Edits to a minibinder for an archaeal deoxycytidine triphosphate deaminase

The target is deoxycytidine triphosphate deaminase from Archaea: MLLSDRDILQAMDEGSIEINPFEREQLQSNGYDVRVDSTYYELKREVDAFFPFTEEFVENAYEKKKARVKEVNVNGRKARGKFIRLPSHGFILASTIERTKTIKDITASLRCRSSLARTAISIARCAGWGDVGYGGVWTMEIVNHLKVPYYLPVGLRVGQLVFFKTKTPPENPYEGKYSGSREPALPRLYNDKDFEELIEIRE

The starting binder, the first incumbent, is: GKKYLVTLTLVPEGEEPDEDAEVIGDGTKEALLDYLKNPKVEKKAVAVLDADELREVMDAFFSTDVPDDQVLVMNIKEIEV

Predicted starting complex, target first:
């Protein structure tokens, strides 16, 4: 059952949804708008093939960056802010500013804001679900589908969290802590035991 | 085609550009790109660029890291030729 704005507020009062920071203006009829933060990971230019099945490869394949304040003055008109540069067909891992936690019987899904999607940006390609019990920021797989660089303002509302009540609480909820994640998560596929059984990796 | 007078400066947070900053380089795109490799508050770079050069410098500008207490500033003025 999809939660309305009233249901989200009630769940927050009851402690089954936590949103931090919470800004009332970001609450919509049946979702909560989320903003992109300044820290992100970008693939290094020298990566010629992608083999994310060792920790060493993953740690060496990504470059951690932080968007800094820039000012552009065009014919006396100033624009000032932090911008994430997405190269042509670029891929980054970024996170929301907001940390969220759900418990008991509430799961969440992250959706791209329609106005942003119309500018050929995707922010949650295939992994937009947060299991019941998940706590932390939301890692976004942001892709620029244009052939030109895209300059994404930090703090822009890029997505919307929608919340669903499960019919019953899950038998095995996610056991993570609310304050765990504050930055985008790199892939940890190398910790997947299924891959160890399928792919023989030696030191 | 269109030409652009482009100035790059580095400004401490809350301050104005240094009017006495030393202009470096030879007034070309390369002067702007060299400035971006190691921006300094006491220096500035100036060049007249065409549109393709402006796009290249813009890309480098937004890719340049700076300390949290400083702001990298680009001033662009379209000029007639």
């Amino acid at each position: 059952m999809l939660l309305s704005d009233r249901d989200i507020l009630q769940a927050m009062d009851e402690g089954s949804i936590e949103i931090n920071p919470f800004e009332r203006e970001q609450l919509q009829s049946n979702g909560y708008d989320v903003r992109v933060d300044s820290t992100y990971y970008e693939l290094k230019r020298e990566v010629d093939a992608f083999f994310p099945f060792t920790e060493e490869f993953v740690e060496n394949a990504y470059e951690k960056k932080k968007a800094r304040v820039k000012e552009v003055n065009v014919n006396g008109r100033k624009a000032r802010g932090k911008f994430i540069r997405l190269p042509s067909h670029g891929f980054i891992l970024a996170s929301t500013i907001e940390r969220t936690k759900t418990i008991k019987d509430i799961t969440a899904s992250l959706r791209c804001r329609s106005s942003l999607a119309r500018t050929a940006i995707s922010i949650a390609r295939c992994a937009g679900w947060g299991d019941v019990g998940y706590g932390g920021v939301w890692t976004m797989e942001i892709v620029n589908h244009l052939k030109v660089p895209y300059y994404l303002p930090v703090g822009l509302r890029v997505g919307q969290l929608v919340f669903f009540k499960t019919k019953t609480p899950p038998e095995n909820p996610y056991e993570g802590k609310y304050s765990g994640s504050r930055e985008p998560a790199l892939p940890r596929l190398y910790n997947d035991k299924d891959f160890e059984e399928l792919i023989e990796i030696r030191e | 085609g269109k030409k652009y007078l482009v100035t790059l400066t580095l400004v401490p947070e809350g301050e104005e550009p240094d009017e006495d900053a030393e202009v470096i380089g030879d007034g070309t795109k390369e002067a702007l790109l060299d400035y971006l490799k190691n921006p300094k508050v006491e220096k500035k770079a100036v060049a007249v660029l065409d549109a393709d050069e402006l796009r290249e410098v813009m890309d480098a500008f937004f890719s340049t890291d700076v300390p949290d207490d400083q702001v990298l500033v680009m001033n662009i003025k379209e000029i007639e030729v």

All structures and effects here are computed predictions of the binding interface, not measurements.

Problem 1. How does Phe61Ser/Asp68Arg, in the binder's second helix and the following loop, fare?

Solution. The predicted effect is strongly negative, and no reliable pose emerges. Phe61 had packed against target Lys70 and Val72, and Asp68 had paired with target Arg68. Serine may be too small, and arginine may be repelled.

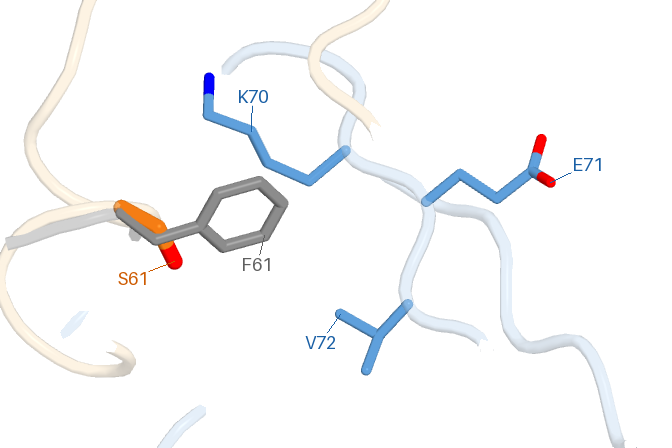
Phe61Ser near target Lys70, Glu71 and Val72, with the old side chain gray, the new orange and target residues blue. The close-ups each come from a single predicted structure, whose polar contacts are dashed; the text goes by what most predictions agree on, which may be fewer bonds.

Problem 2. What does Leu72His/Met74Arg do in the binder's third strand?

Solution. It has a strongly negative predicted effect, leaving the placement uncertain. The original residues made backbone hydrogen bonds to target Glu71, and Met74 also to Asn73. Either edit might disturb this strand pairing.

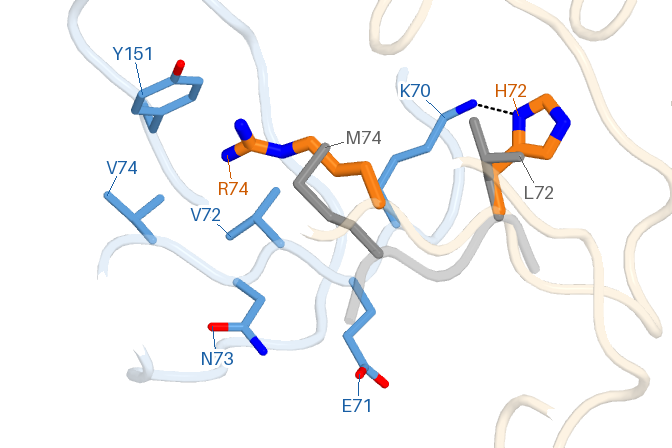
Leu72His/Met74Arg beside target Lys70 through Val74 and Tyr151.

Problem 3. What about Leu72Val/Glu78Asp in that strand?

Solution. The predicted effect is neutral. Valine keeps leucine's packing on target Lys70 and its backbone bond. Aspartate adds a hydrogen bond to target Asn75, but some packing is lost elsewhere.

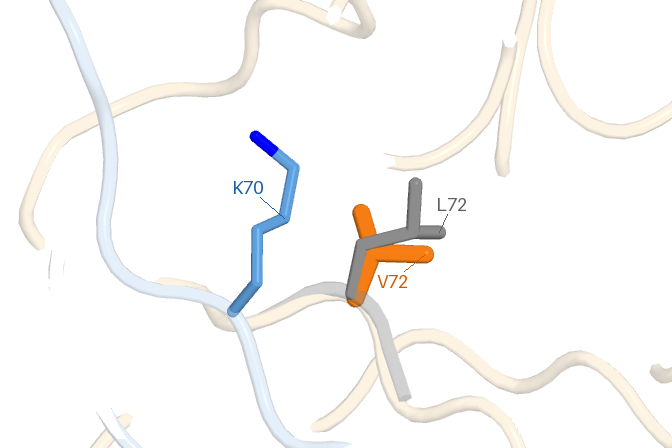
Leu72Val beside target Lys70.

Problem 4. How does Met58Phe/Val66Ile, in the helix and loop, compare?

Solution. The predicted effect is positive, and this design becomes the incumbent. Met58 only grazed target Tyr151, whereas phenylalanine packs against it and Val72. Ile66 keeps valine's contacts with target Arg68. Binder Ser63 gains a hydrogen bond to target Arg85, and Leu72 a backbone bond to target Val69. Fuller hydrophobic packing may help, though neither edit is tested alone.

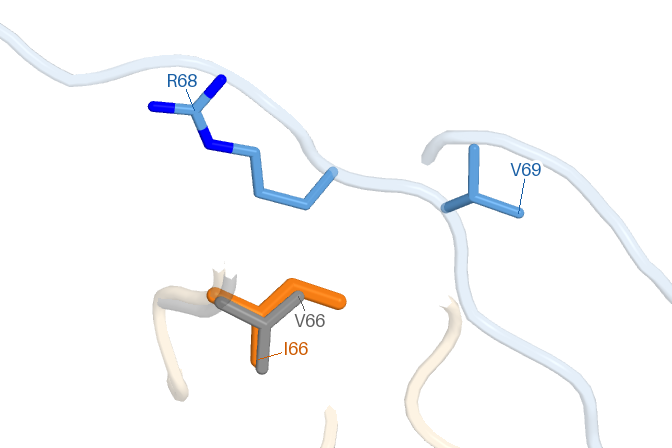
Val66Ile beside target Arg68 and Val69.

Problem 5. What follows from Val71Trp/Leu72Tyr in the strand?

Solution. A strongly negative effect is predicted. Tryptophan packs on target Val69 and Arg80 as valine did, but tyrosine loses leucine's packing on Lys70 and backbone bond to Val69. The rings may crowd the paired strands.

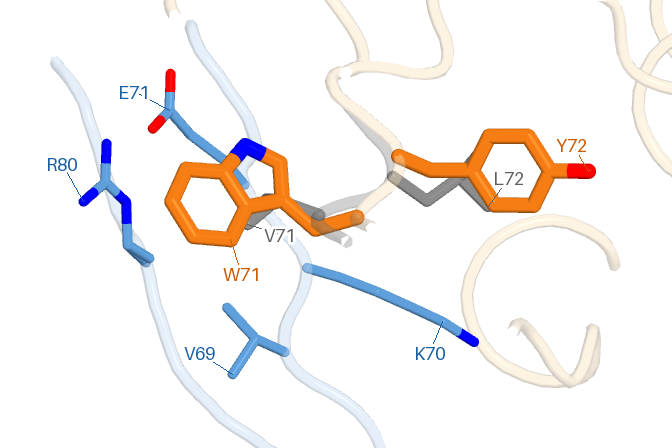
Val71Trp/Leu72Tyr among target Val69, Lys70, Glu71 and Arg80.

Problem 6. How does Glu16Asp/Lys77Tyr, in an early loop and the strand, fare?

Solution. This round is neutral in predicted effect. Aspartate loses a marginal contact with target Lys78, while tyrosine rests on target Asn75, which lysine scarcely reached. These positions appear peripheral.

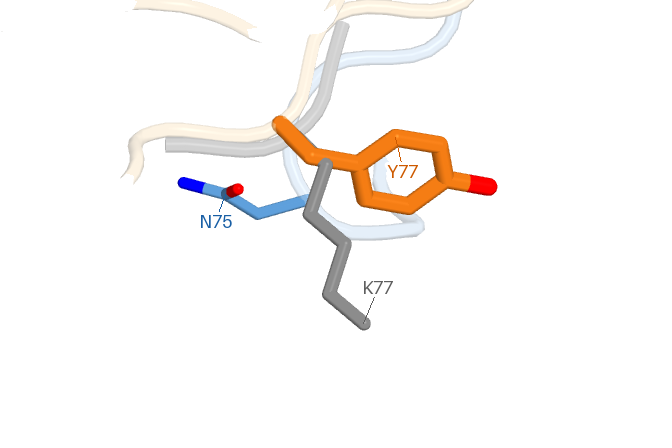
Lys77Tyr beside target Asn75.

Problem 7. And the strand pair Leu72Glu/Lys77Tyr?

Solution. The predicted effect is again neutral. Glu72 keeps the backbone pairing and trades packing on target Lys70 for a salt bridge, while Tyr77 again meets target Asn75. Hydrogen bonds lost from binder Phe62 and Ser63 may offset these gains.

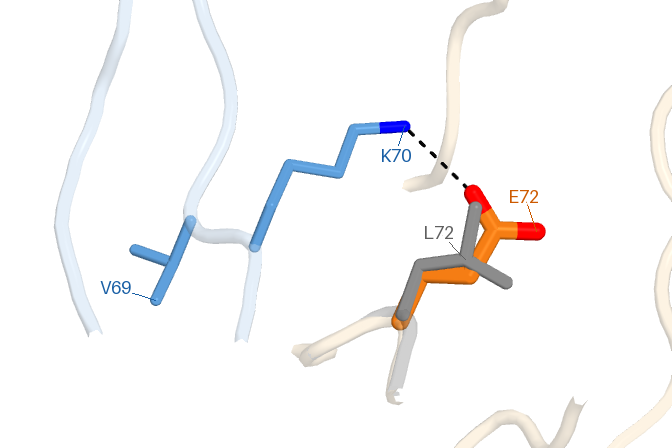
Leu72Glu beside target Val69 and Lys70.

Problem 8. What does Asp68Lys/Met74Asn do in the loop and strand?

Solution. Its predicted effect is strongly negative. Asn74 keeps the backbone pairing and adds contacts with target Val72 and Asn73, but Lys68 forfeits aspartate's salt bridges to target Lys66 and Arg68. A positive charge probably suits that basic patch poorly.

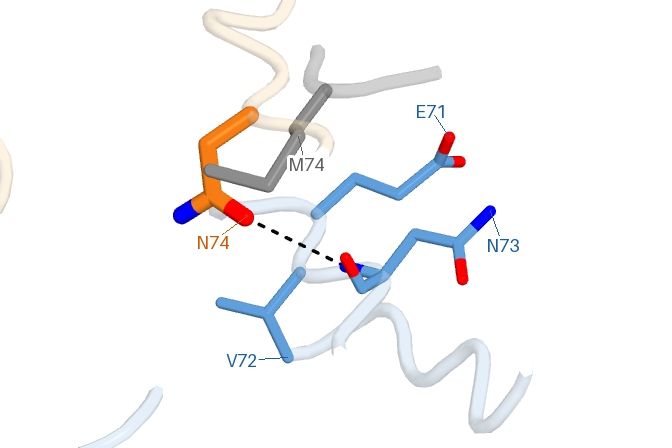
Met74Asn beside target Glu71, Val72 and Asn73.

Problem 9. How does Asp59Gln/Phe61Tyr in the helix compare?

Solution. The predicted effect is negative, by a large margin. Gln59 still packs but lacks aspartate's salt bridge to target Arg85 and hydrogen bond to Tyr151. Tyr61 keeps its packing, but its hydrogen bond to target Lys70 gives way to one with the Glu71 backbone. Either change could be responsible.

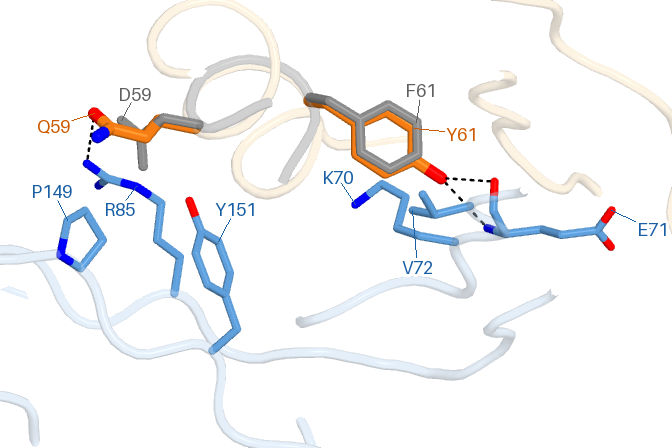
Asp59Gln/Phe61Tyr among target Lys70, Glu71, Val72, Arg85, Pro149 and Tyr151.

Problem 10. What about Phe62Tyr/Leu72Trp, in the helix and strand?

Solution. The predicted effect is strongly negative. Tyr62 retains phenylalanine's packing on target Lys70, Val72, Phe83 and Tyr151, while Trp72 loses the backbone bond to target Val69. So small a change in contacts does not explain the size of the drop.

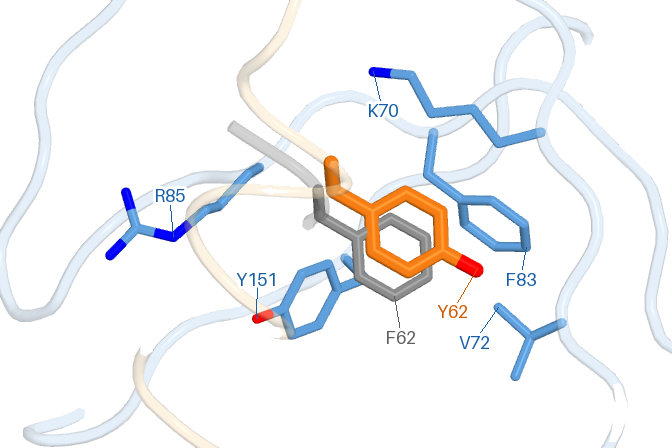
Phe62Tyr among target Lys70, Val72, Phe83, Arg85 and Tyr151.

Problem 11. What comes of Phe61Lys/Ser63Ile in the helix?

Solution. The predicted effect is sharply negative, with no dependable pose. Lysine replaces a ring that lay against target Lys70 and may be repelled there. Isoleucine lacks the hydroxyl with which serine could bond to target Arg85.

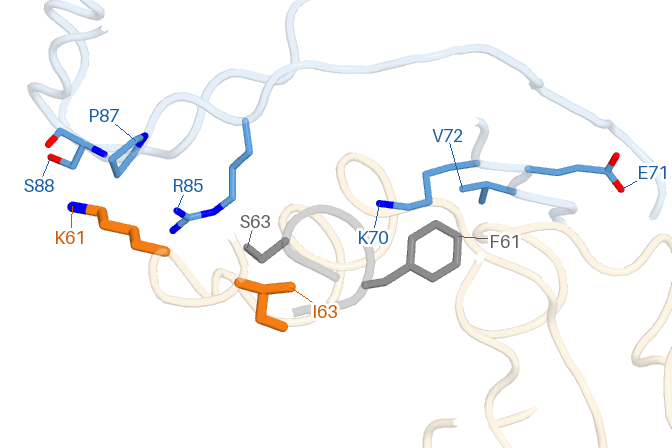
Phe61Lys/Ser63Ile overlaid on the incumbent's pose, near target Lys70, Glu71, Val72 and Arg85.

Problem 12. How does Ile66Asp/Asp68Tyr in the loop fare?

Solution. A negative effect is predicted, though a more moderate one. Asp66 gains a salt bridge to target Lys70 but loses the backbone bond to Arg68. Tyr68 gives up aspartate's salt bridges, and binder Asp65 loses its own to target Arg68. The loop may sit less securely.

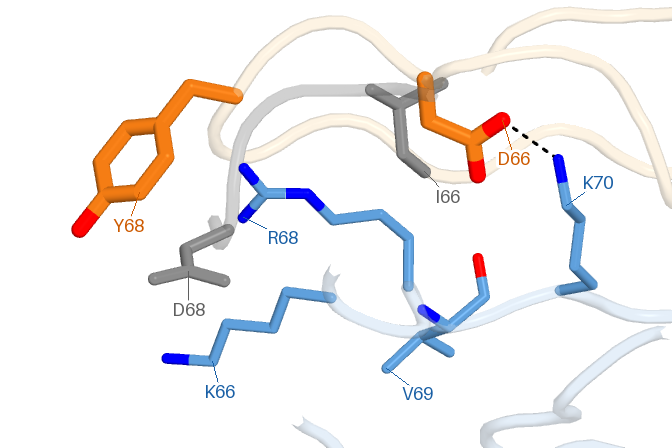
Ile66Asp/Asp68Tyr beside target Lys66, Arg68, Val69 and Lys70.

Problem 13. What does Phe62Ile/Asp68Tyr do in the helix and loop?

Solution. The predicted effect is neutral. Ile62 still packs on target Phe83 and Tyr151, though no longer on Lys70 or Val72, and Tyr68 again lacks salt bridges. The contacts do not explain this tolerance, but Asp68 appears dispensable, which casts suspicion on Ile66Asp in the previous round.

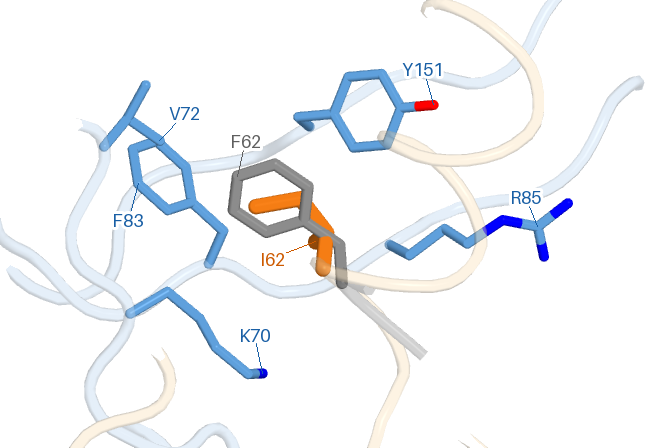
Phe62Ile among target Lys70, Val72, Phe83, Arg85 and Tyr151.

Problem 14. What about Phe61Lys/Ile76Lys, in the helix and strand?

Solution. Strongly negative is the predicted effect, and the pose is uncertain. Charged side chains replace hydrophobic ones that covered target Val72 and Val74, respectively, which plausibly removes useful packing.

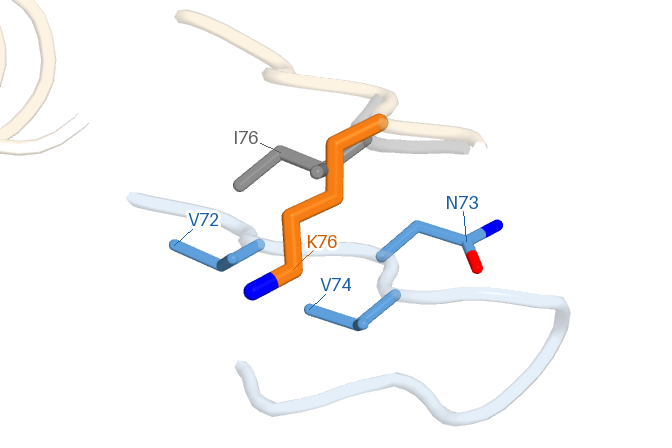
Ile76Lys overlaid on the incumbent's pose, near target Val72, Asn73 and Val74.

Problem 15. And Phe61Lys/Asp65Gln, in the helix and loop?

Solution. The predicted effect is strongly negative, again without a trustworthy pose. Glutamine cannot form Asp65's salt bridge to target Arg68. Phe61Lys has now accompanied this outcome with different partners, making it the likelier cause.

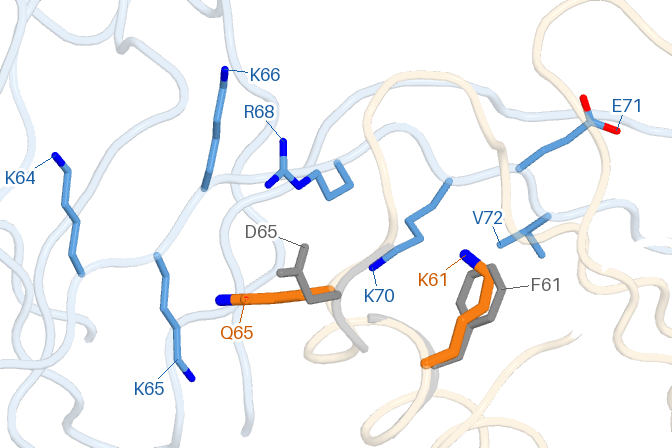
Phe61Lys/Asp65Gln overlaid on the incumbent's pose, near target Arg68, Lys70, Glu71 and Val72.

Problem 16. How does Ser63Ala/Gln70Glu, in the helix and strand, compare?

Solution. Here the predicted effect is positive, and this design takes over as incumbent. Ala63 packs against target Arg85 where serine made a hydrogen bond, while Glu70, like glutamine, only brushes target Val69. Alanine's helix preference or the extra negative charge near a basic surface may help, but the contacts do not settle it.

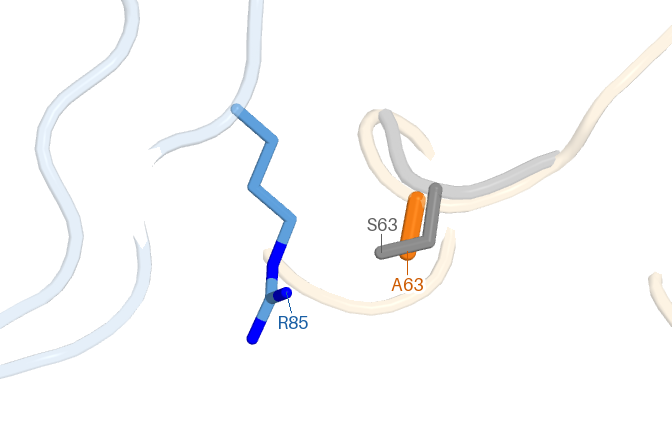
Ser63Ala beside target Arg85.

Problem 17. What follows from Asp59Glu/Ile76Met, in the helix and strand?

Solution. The predicted effect is negative. Met76 keeps isoleucine's contacts. Glu59 preserves the salt bridge to target Arg85 but loses the hydrogen bond to Tyr151 and packing on Pro149, suggesting that length matters here as well as charge.

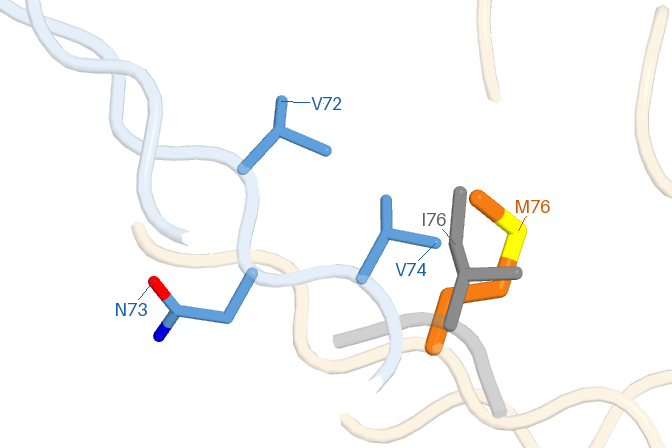
Ile76Met beside target Val72, Asn73 and Val74.

Problem 18. What does Asp59Gln/Phe61Gln do in the helix?

Solution. It has a strongly negative predicted effect and yields no convincing pose. The charge that paired with target Arg85 and the ring that covered target Lys70 and Val72 disappear together, and either loss may matter.

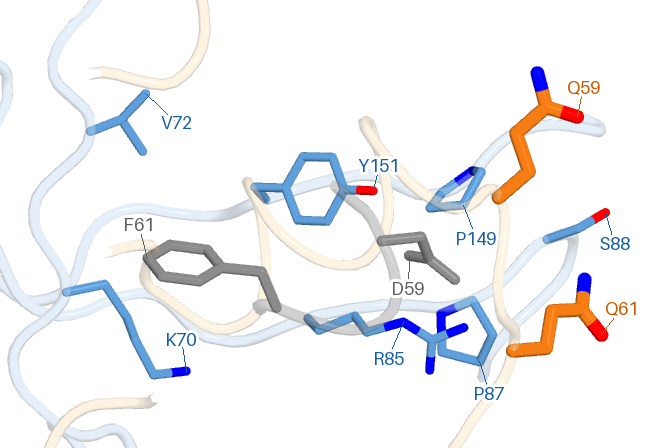
Asp59Gln/Phe61Gln overlaid on the incumbent's pose, near target Lys70, Val72, Arg85, Pro149 and Tyr151.

The best design comes from round 16 and carries Met58Phe/Ser63Ala/Val66Ile/Gln70Glu. Its interface is confidently modelled, and its predicted effect relative to the start is strongly positive.

Its sequence is: GKKYLVTLTLVPEGEEPDEDAEVIGDGTKEALLDYLKNPKVEKKAVAVLDADELREVFDAFFATDIPDDEVLVMNIKEIEV

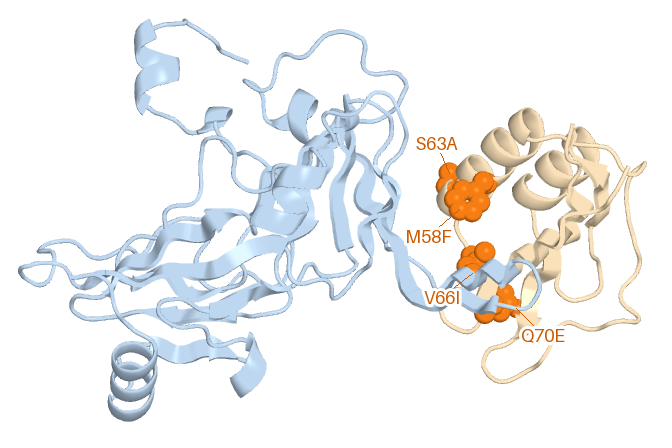
The final complex, with the target pale blue, the binder pale orange and side chains changed from the start as orange spheres.

The predictions favor a binder with a helix that covers target Lys70, Val72, Phe83 and Tyr151 with hydrophobic side chains. Phenylalanine suits binder positions 58, 61 and 62, with isoleucine tolerated at 62. Every design replacing Phe61 fares far worse, although each carries another edit too. Facing target Arg85, the predictions favor a short acid, Asp59, and a small residue, Ala63.

In the binder's loop, the favored pattern is hydrophobic Ile66 against target Arg68, with acids at 65 and 68. Tyrosine can be tolerated at 68, but lysine and arginine there are best avoided.

The binder's strand should keep its backbone pairing with target Val69, Glu71, Asn73 and Asn75, with Ile76 over target Val74. Leucine, valine and glutamate all appear acceptable at binder position 72, whereas every design with a ring there scores poorly in the predictions.